User: Which surface of the target does this minibinder cover? The target is an ArsR family transcriptional regulator from Paenibacillus sp. 1011MAR3C5.

Target: MVEYIDDNEQLDRIFHALSDGTRREMLKLMAERERTVSELAEPFAMSLAAASKHVKVLEHAGLLHRTVQGRTHHCRLESDTMAQAMKWLKFYERIWTASFDALERELMGGLSEDE

Starting binder: SMTVSEQFDELDRAGNELIRQVREYLRAPKDDSEASRRERDRLLREIDRLRRELDRLINSLKAPIRDVMPELFDQ

Predicted complex (target, then binder):
Amino acid sequence: MVEYIDDNEQLDRIFHALSDGTRREMLKLMAERERTVSELAEPFAMSLAAASKHVKVLEHAGLLHRTVQGRTHHCRLESDTMAQAMKWLKFYERIWTASFDALERELMGGLSEDE
Amino acid sequence: SMTVSEQFDELDRAGNELIRQVREYLRAPKDDSEASRRERDRLLREIDRLRRELDRLINSLKAPIRDVMPELFDQ
């Protein structure tokens, strides 16, 4: 058994945050440019309180960074967190890809002539 | 559908099982007996099932990332 443990809670938070289509659209808006919470709420016709809940989920997952200018909170995409999640998925893939490559070599060695 | 935690649990379980089944295939007797051929065929079918399951699970996890940051998939 291979245990992938130390970042399991962080990965769960990231993928949970990404499971909601509204939060994904908010991240896309932040990828275009830095946004306030009000600006993130506007396209979805949602209350500031509802948008703030989404922003908190994204922030807890490390998917956005908050900067304060006066009384205004600006949210920008934290792209390194997304890249780290992809790096983890690629690590998983390499584990079984190596095993599958070993199997393919064995099968090709046994199938020297195609049927 | 599955929660994220369930998806990770299934990915880990299926990945470890694939590795185990491939090892078993590589160690299996290679003679021409009917029993040996049947066992190798059984292992190959199970390996193929696990590969398809892993592909489905990993692509399900990649999809929301691709939606937000497609540039991560152009490397």

Model: Its two helices and tail cover a largely hydrophobic, helical surface, from target Phe15 and Arg24 to the stretch between Met82 and Leu107. All structures and binding outcomes here are model predictions, not measurements. Changed residues belong to the binder, and the partners they touch belong to the target. Each variant is compared with the reference, the best design so far.

User: Ser5→Val with Val68→Ala: keep or toss? In helix 1, Ser5 hydrogen-bonds to Asp12 through backbone; in helix 2, Val68 packs against Arg24, Leu27 and Met82.

Model: Toss; predicted binding worsens. Val5 only grazes Asp12, and Ala68 no longer reaches Met82. Either loss could be responsible.

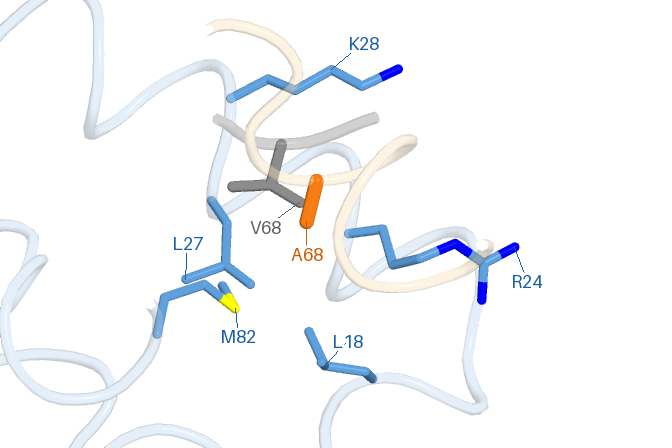
Val68→Ala near target Arg24, Leu27 and Met82, with the old side chain gray, the new one orange and target residues blue. The close-ups each come from a single predicted structure, whose polar contacts are dashed; some don't hold up in repeat predictions, and the text doesn't count them.

User: Could Leu18→Ala with Leu61→Pro boost affinity? Leu18 in helix 1 touches Trp96; Leu61 in helix 2 touches Phe15 and Leu89.

Model: Yes, predicted binding improves, making this the reference. Ala18 just brushes Leu103, Pro61 keeps both partners, and binder Val4 and Ser5 gain hydrogen bonds to target Asp12. Helix 1 may settle differently, though neither change is isolated.

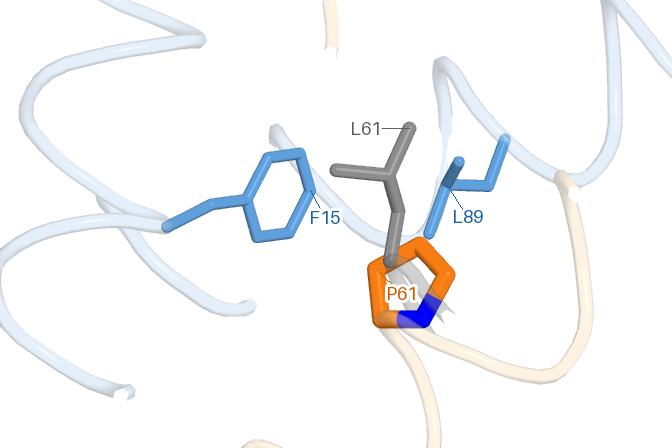
Leu61→Pro beside target Phe15 and Leu89.

User: What is the effect of Leu11→Gln with Leu54→Phe? Leu11 in helix 1 touches Tyr92; Leu54 in helix 2 touches Tyr92, Glu93, Trp96 and Phe100.

Model: Neutral, as predicted, so the reference stays. Gln11 scarcely meets Tyr92, while Phe54 keeps every partner except Phe100, probably preserving enough hydrophobic packing.

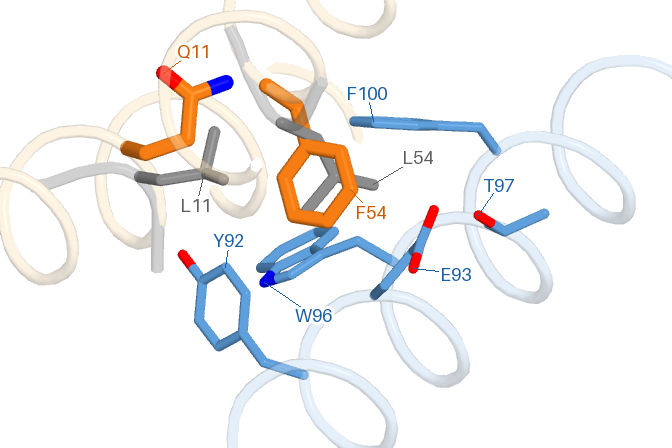
Leu54→Phe and Leu11→Gln near target Tyr92, Trp96 and Phe100.

User: Does Arg27→Ala with Glu53→Ala make the binder stick better? They sit in helices 1 and 2, without steady target contacts.

Model: No, predicted binding stays roughly where it is. The alanines make no steady contacts either, which likely explains it.

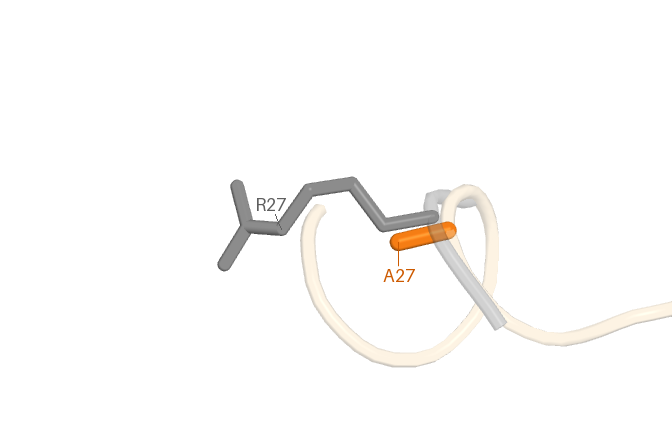
Arg27→Ala, with no target residue close enough to draw.

User: Asp67→Ser with Leu72→Val: keep or toss? Asp67 in helix 2 forms salt bridges with Arg24 and Lys28, near the like-charged Glu25. Leu72 in the tail touches Met82, Ala83 and Met86.

Model: Toss; modelled binding weakens. Ser67 has only a backbone hydrogen bond with Lys28, and Val72 retains only Met86. The shorter valine may cover this greasy patch poorly, but the pairing leaves that uncertain.

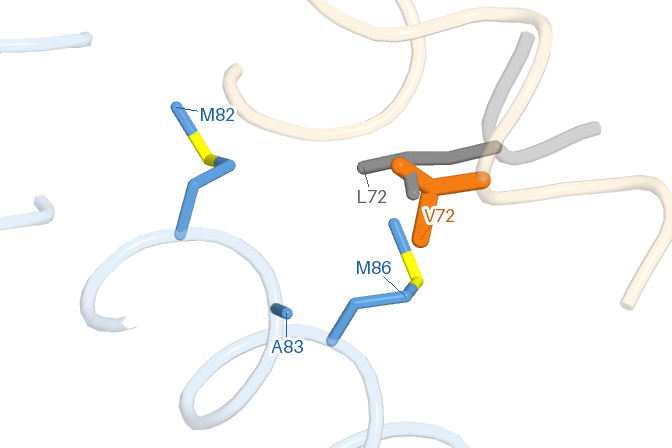
Leu72→Val beside target Met82, Ala83 and Met86.

User: Could Arg40→Met with Lys62→Arg, both in helix 2, boost affinity? Arg40 touches Leu107 and Leu111; Lys62 touches Met86 and forms a salt bridge with Glu93.

Model: No, binding is expected to stay level. Met40 keeps Leu107, and Arg62 keeps both interactions, presumably because it is also long and positive.

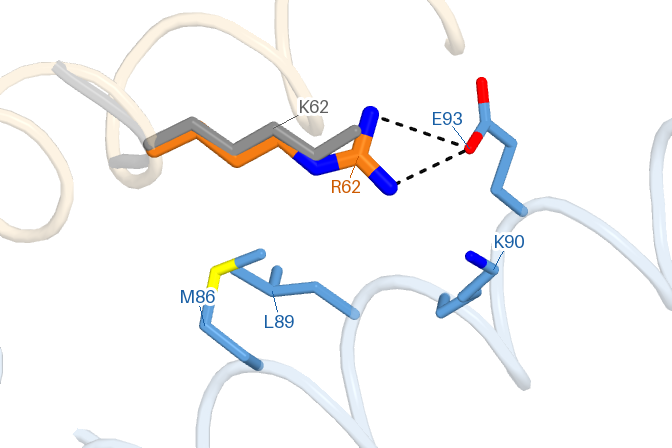
Lys62→Arg near target Met86 and Glu93.

User: What about Leu11→Phe with Phe73→Ile? Leu11 touches Tyr92, and Phe73 in the tail touches Met86.

Model: Positive in the prediction, and this becomes the reference. Phe11 reaches Tyr92, Trp96 and Phe100, while Ile73 keeps Met86. A ring plausibly suits that aromatic cluster, but the gain cannot be assigned to one change.

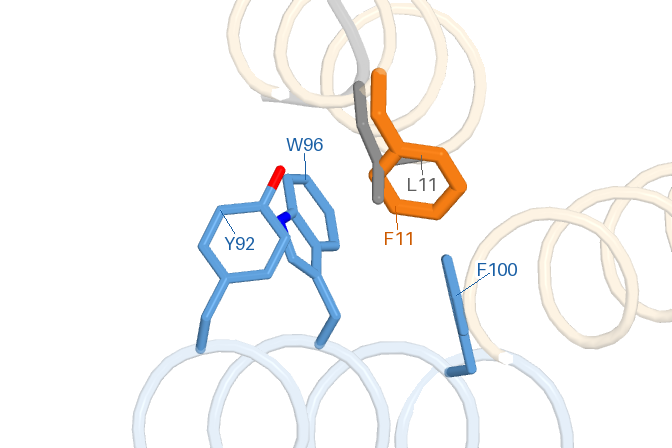
Leu11→Phe among target Tyr92, Trp96 and Phe100.

User: Does Leu54→Tyr with Ile58→Tyr improve binding? Along helix 2, Leu54 now touches Tyr92, Glu93 and Trp96; Ile58 touches Leu89, Tyr92 and Glu93.

Model: No, predicted binding is far worse. Tyr54 shifts to Trp96, Thr97 and Phe100, hydrogen-bonding to Thr97, and Tyr58 meets Tyr92 and Trp96. Binder Phe8 and Phe11 lose target Tyr92, suggesting that the two bulky rings crowd out helix 1.

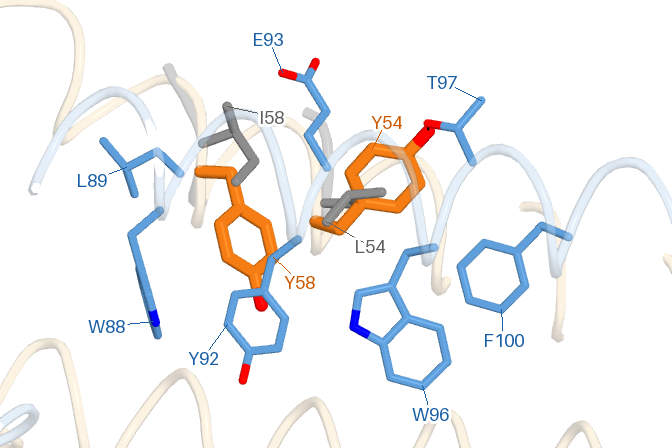
Leu54→Tyr and Ile58→Tyr near target Leu89, Tyr92, Trp96 and Thr97.

User: Leu54→Phe with Asp67→Ser: keep or toss? Leu54 has those same three partners, and Asp67 pairs with Arg24 and Lys28.

Model: Either; predicted binding is about the same, so the reference stands. Phe54 keeps leucine's partners, and Ser67 hydrogen-bonds to Lys28. The salt bridges look dispensable, which casts suspicion on Leu72→Val in the earlier pair.

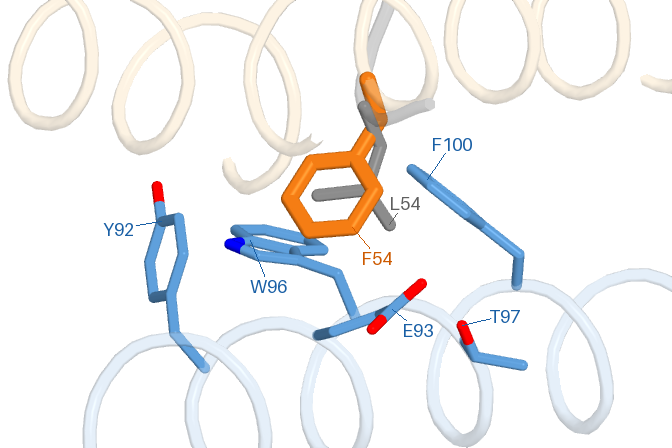
Leu54→Phe beside target Tyr92, Glu93 and Trp96.

User: Could Ile65→His boost affinity? Ile65 in helix 2 rests on Phe15 and Met86.

Model: No, predicted binding falls sharply. His65 touches Phe15 and Leu89 but loses Met86, and binder Pro61 loses target Phe15. A polar ring probably fits this hydrophobic site badly.

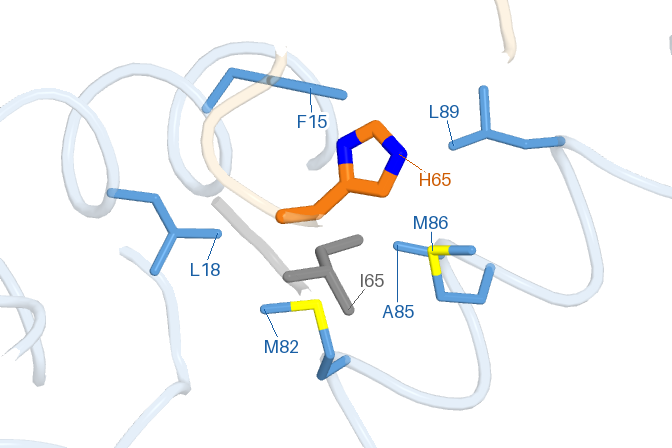
Ile65→His among target Phe15, Met86 and Leu89.

User: What does Thr3→Trp with Asp74→Ser do? Thr3, just before helix 1, hydrogen-bonds to Asp12; Asp74 in the tail has no steady partner.

Model: Negative, by prediction. Trp3 lies against Asp12 and His16 without the hydrogen bond, and Ser74 stays unengaged. A bulky ring may suit that polar spot poorly, though it is not tried alone.

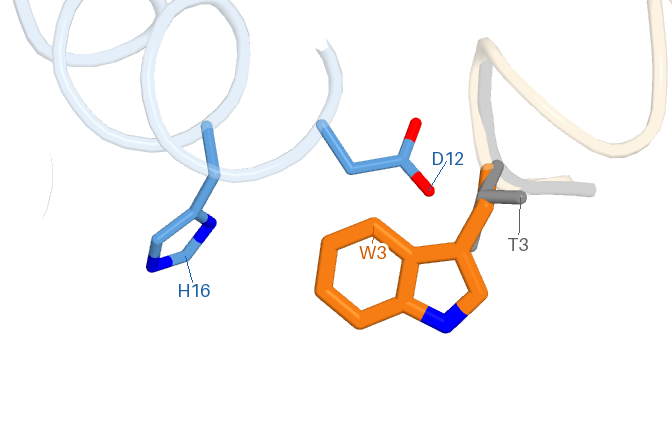
Thr3→Trp near target Asp12 and His16.

User: Does Pro61→Arg make the binder stick better? Pro61 touches Phe15 and Leu89.

Model: Yes, predicted binding improves, and this is the new reference. Arg61 has the same partners, so contacts do not explain it. Removing a proline may steady helix 2.

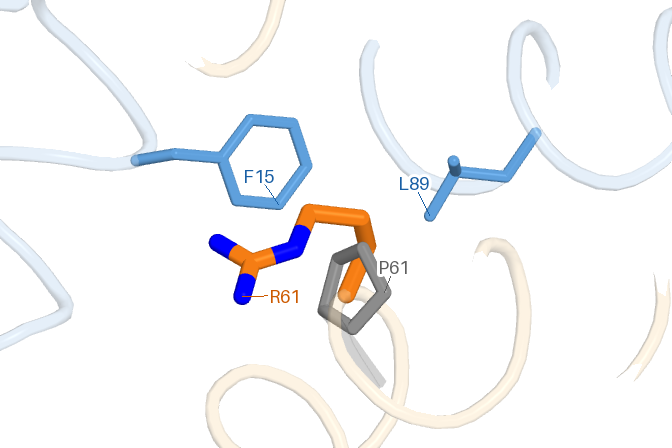
Pro61→Arg beside target Phe15 and Leu89.

User: Arg51→Leu with Leu54→Met: keep or toss? Arg51 in helix 2 touches Phe100 and forms salt bridges with Asp101 and Glu104; Leu54 touches Tyr92, Glu93 and Trp96.

Model: Toss; predicted binding is far worse. The model cannot place this variant reliably, so there are no trustworthy contacts to explain it. Altering both neighbours may disrupt packing along the target helix.

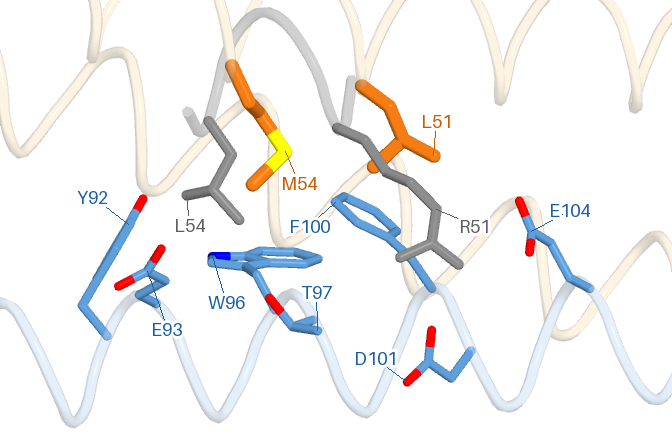
Arg51→Leu and Leu54→Met, overlaid on the reference pose, near target Trp96, Phe100, Asp101 and Glu104.

User: Could Leu50→Ala with Arg61→Val boost affinity? In helix 2, Leu50 touches Phe100, and Arg61 touches Phe15 and Leu89.

Model: No, modelled binding stays level. Both replacements keep those partners, suggesting that position 61 needs no positive charge.

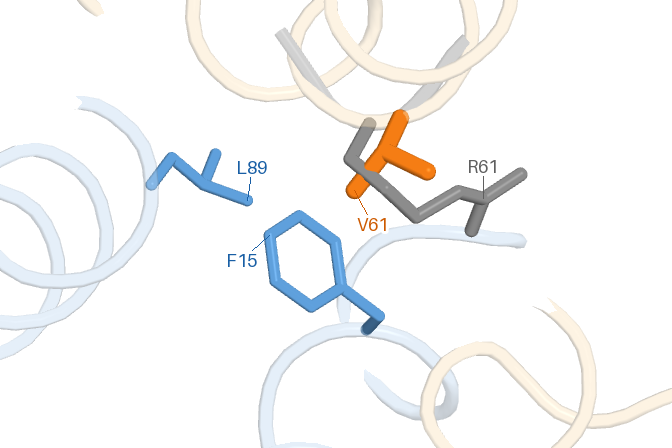
Arg61→Val beside target Phe15 and Leu89.

User: What is the effect of Lys30→Glu? This loop residue between the helices has no steady contact in the reference.

Model: Neutral, the prediction says. Glu30 has none either, so the reversed charge probably goes unfelt.

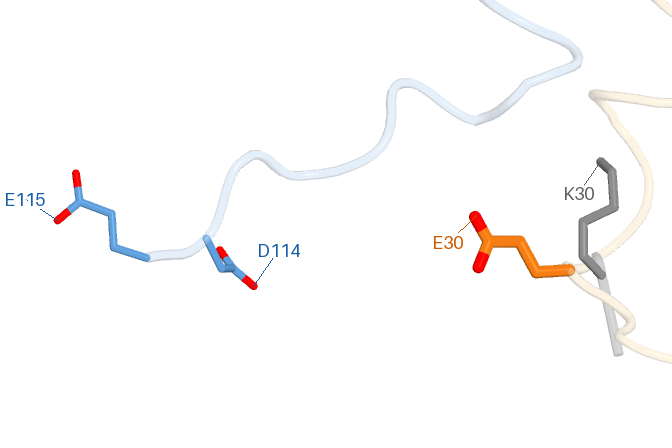
Lys30→Glu near target Asp114 and Glu115.

User: Does Ile73→Phe, restoring the starting residue, improve binding? Ile73 touches Met86.

Model: No, predicted binding holds about steady. Phe73 also touches Met86, so either hydrophobic residue seems adequate. This hints that Leu11→Phe mattered more in their joint gain.

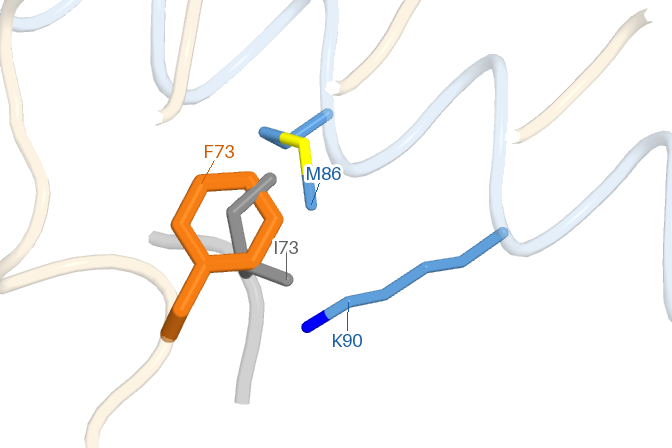
Ile73→Phe near target Met86 and Lys90.

User: Phe11→Thr with Asn16→Val: keep or toss? In helix 1, Phe11 touches Tyr92, Trp96 and Phe100, while Asn16 grazes Trp96.

Model: Either; computed binding is essentially unchanged, and the reference stays. Thr11 keeps only Tyr92, and Val16 still grazes Trp96. The contacts do not explain this tolerance, which weakens the case for needing a ring at 11.

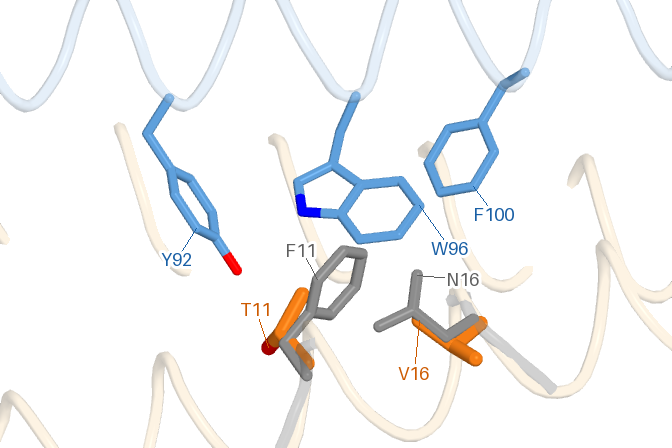
Phe11→Thr and Asn16→Val near target Tyr92, Trp96 and Phe100.

User: Could Arg40→Pro with Arg51→Met boost affinity? Arg40 touches Leu107 and Leu111; Arg51 touches Phe100 and pairs with Asp101 and Glu104.

Model: No, binding is expected to stay level. Pro40 keeps Leu111, and Met51 keeps Phe100 without the salt bridges. Losing those bridges alone therefore seems unlikely to explain the drop with Arg51→Leu and Leu54→Met.

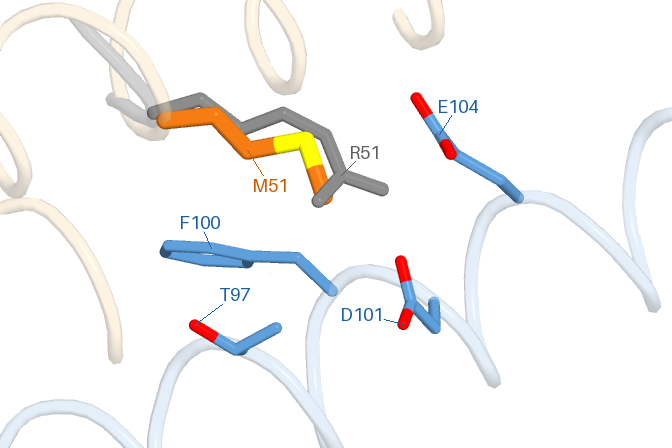
Arg51→Met near target Phe100, Asp101 and Glu104.

User: Which design comes out best, and what does this target want?

Model: The best carries Leu11→Phe, Leu18→Ala, Leu61→Arg (by way of proline) and Phe73→Ile. It is predicted to bind far better than the start, with a confidently modelled interface.

Final binder: SMTVSEQFDEFDRAGNEAIRQVREYLRAPKDDSEASRRERDRLLREIDRLRRELDRLINSRKAPIRDVMPELIDQ

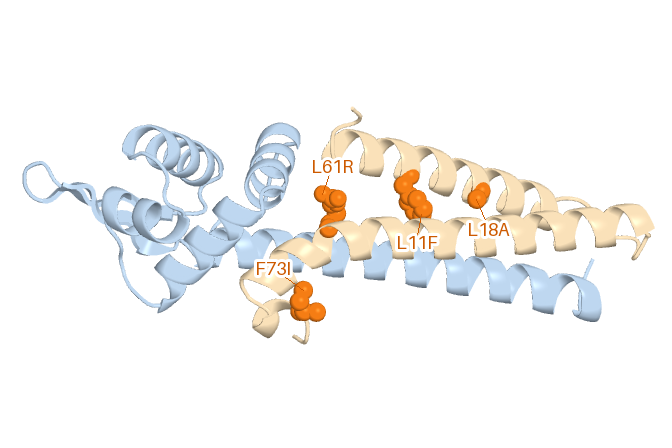
The final complex, with the target pale blue, the binder pale orange and side chains that differ from the start as orange spheres.

The predictions favor continuous hydrophobic packing. The clearest case is binder Ile65, an aliphatic side chain against target Phe15, Met82 and Met86. Paired changes also support keeping binder Val68 and Leu72 around target Met82, leucine or phenylalanine at 54, and Ile58 against target Leu89. In helix 1, binder Phe8 and Phe11 meet the target's aromatic patch around Tyr92, though the ring at 11 appears optional, and Ser5 hydrogen-bonds to target Asp12.

Binder position 61 does better with arginine than proline and appears to accept valine, while the salt bridges from 51 and 67 seem replaceable. The predictions argue against histidine at 65, tyrosines at both 54 and 58, and Leu51 combined with Met54. Less firmly, they discourage shortening 68 or 72 and placing tryptophan at 3.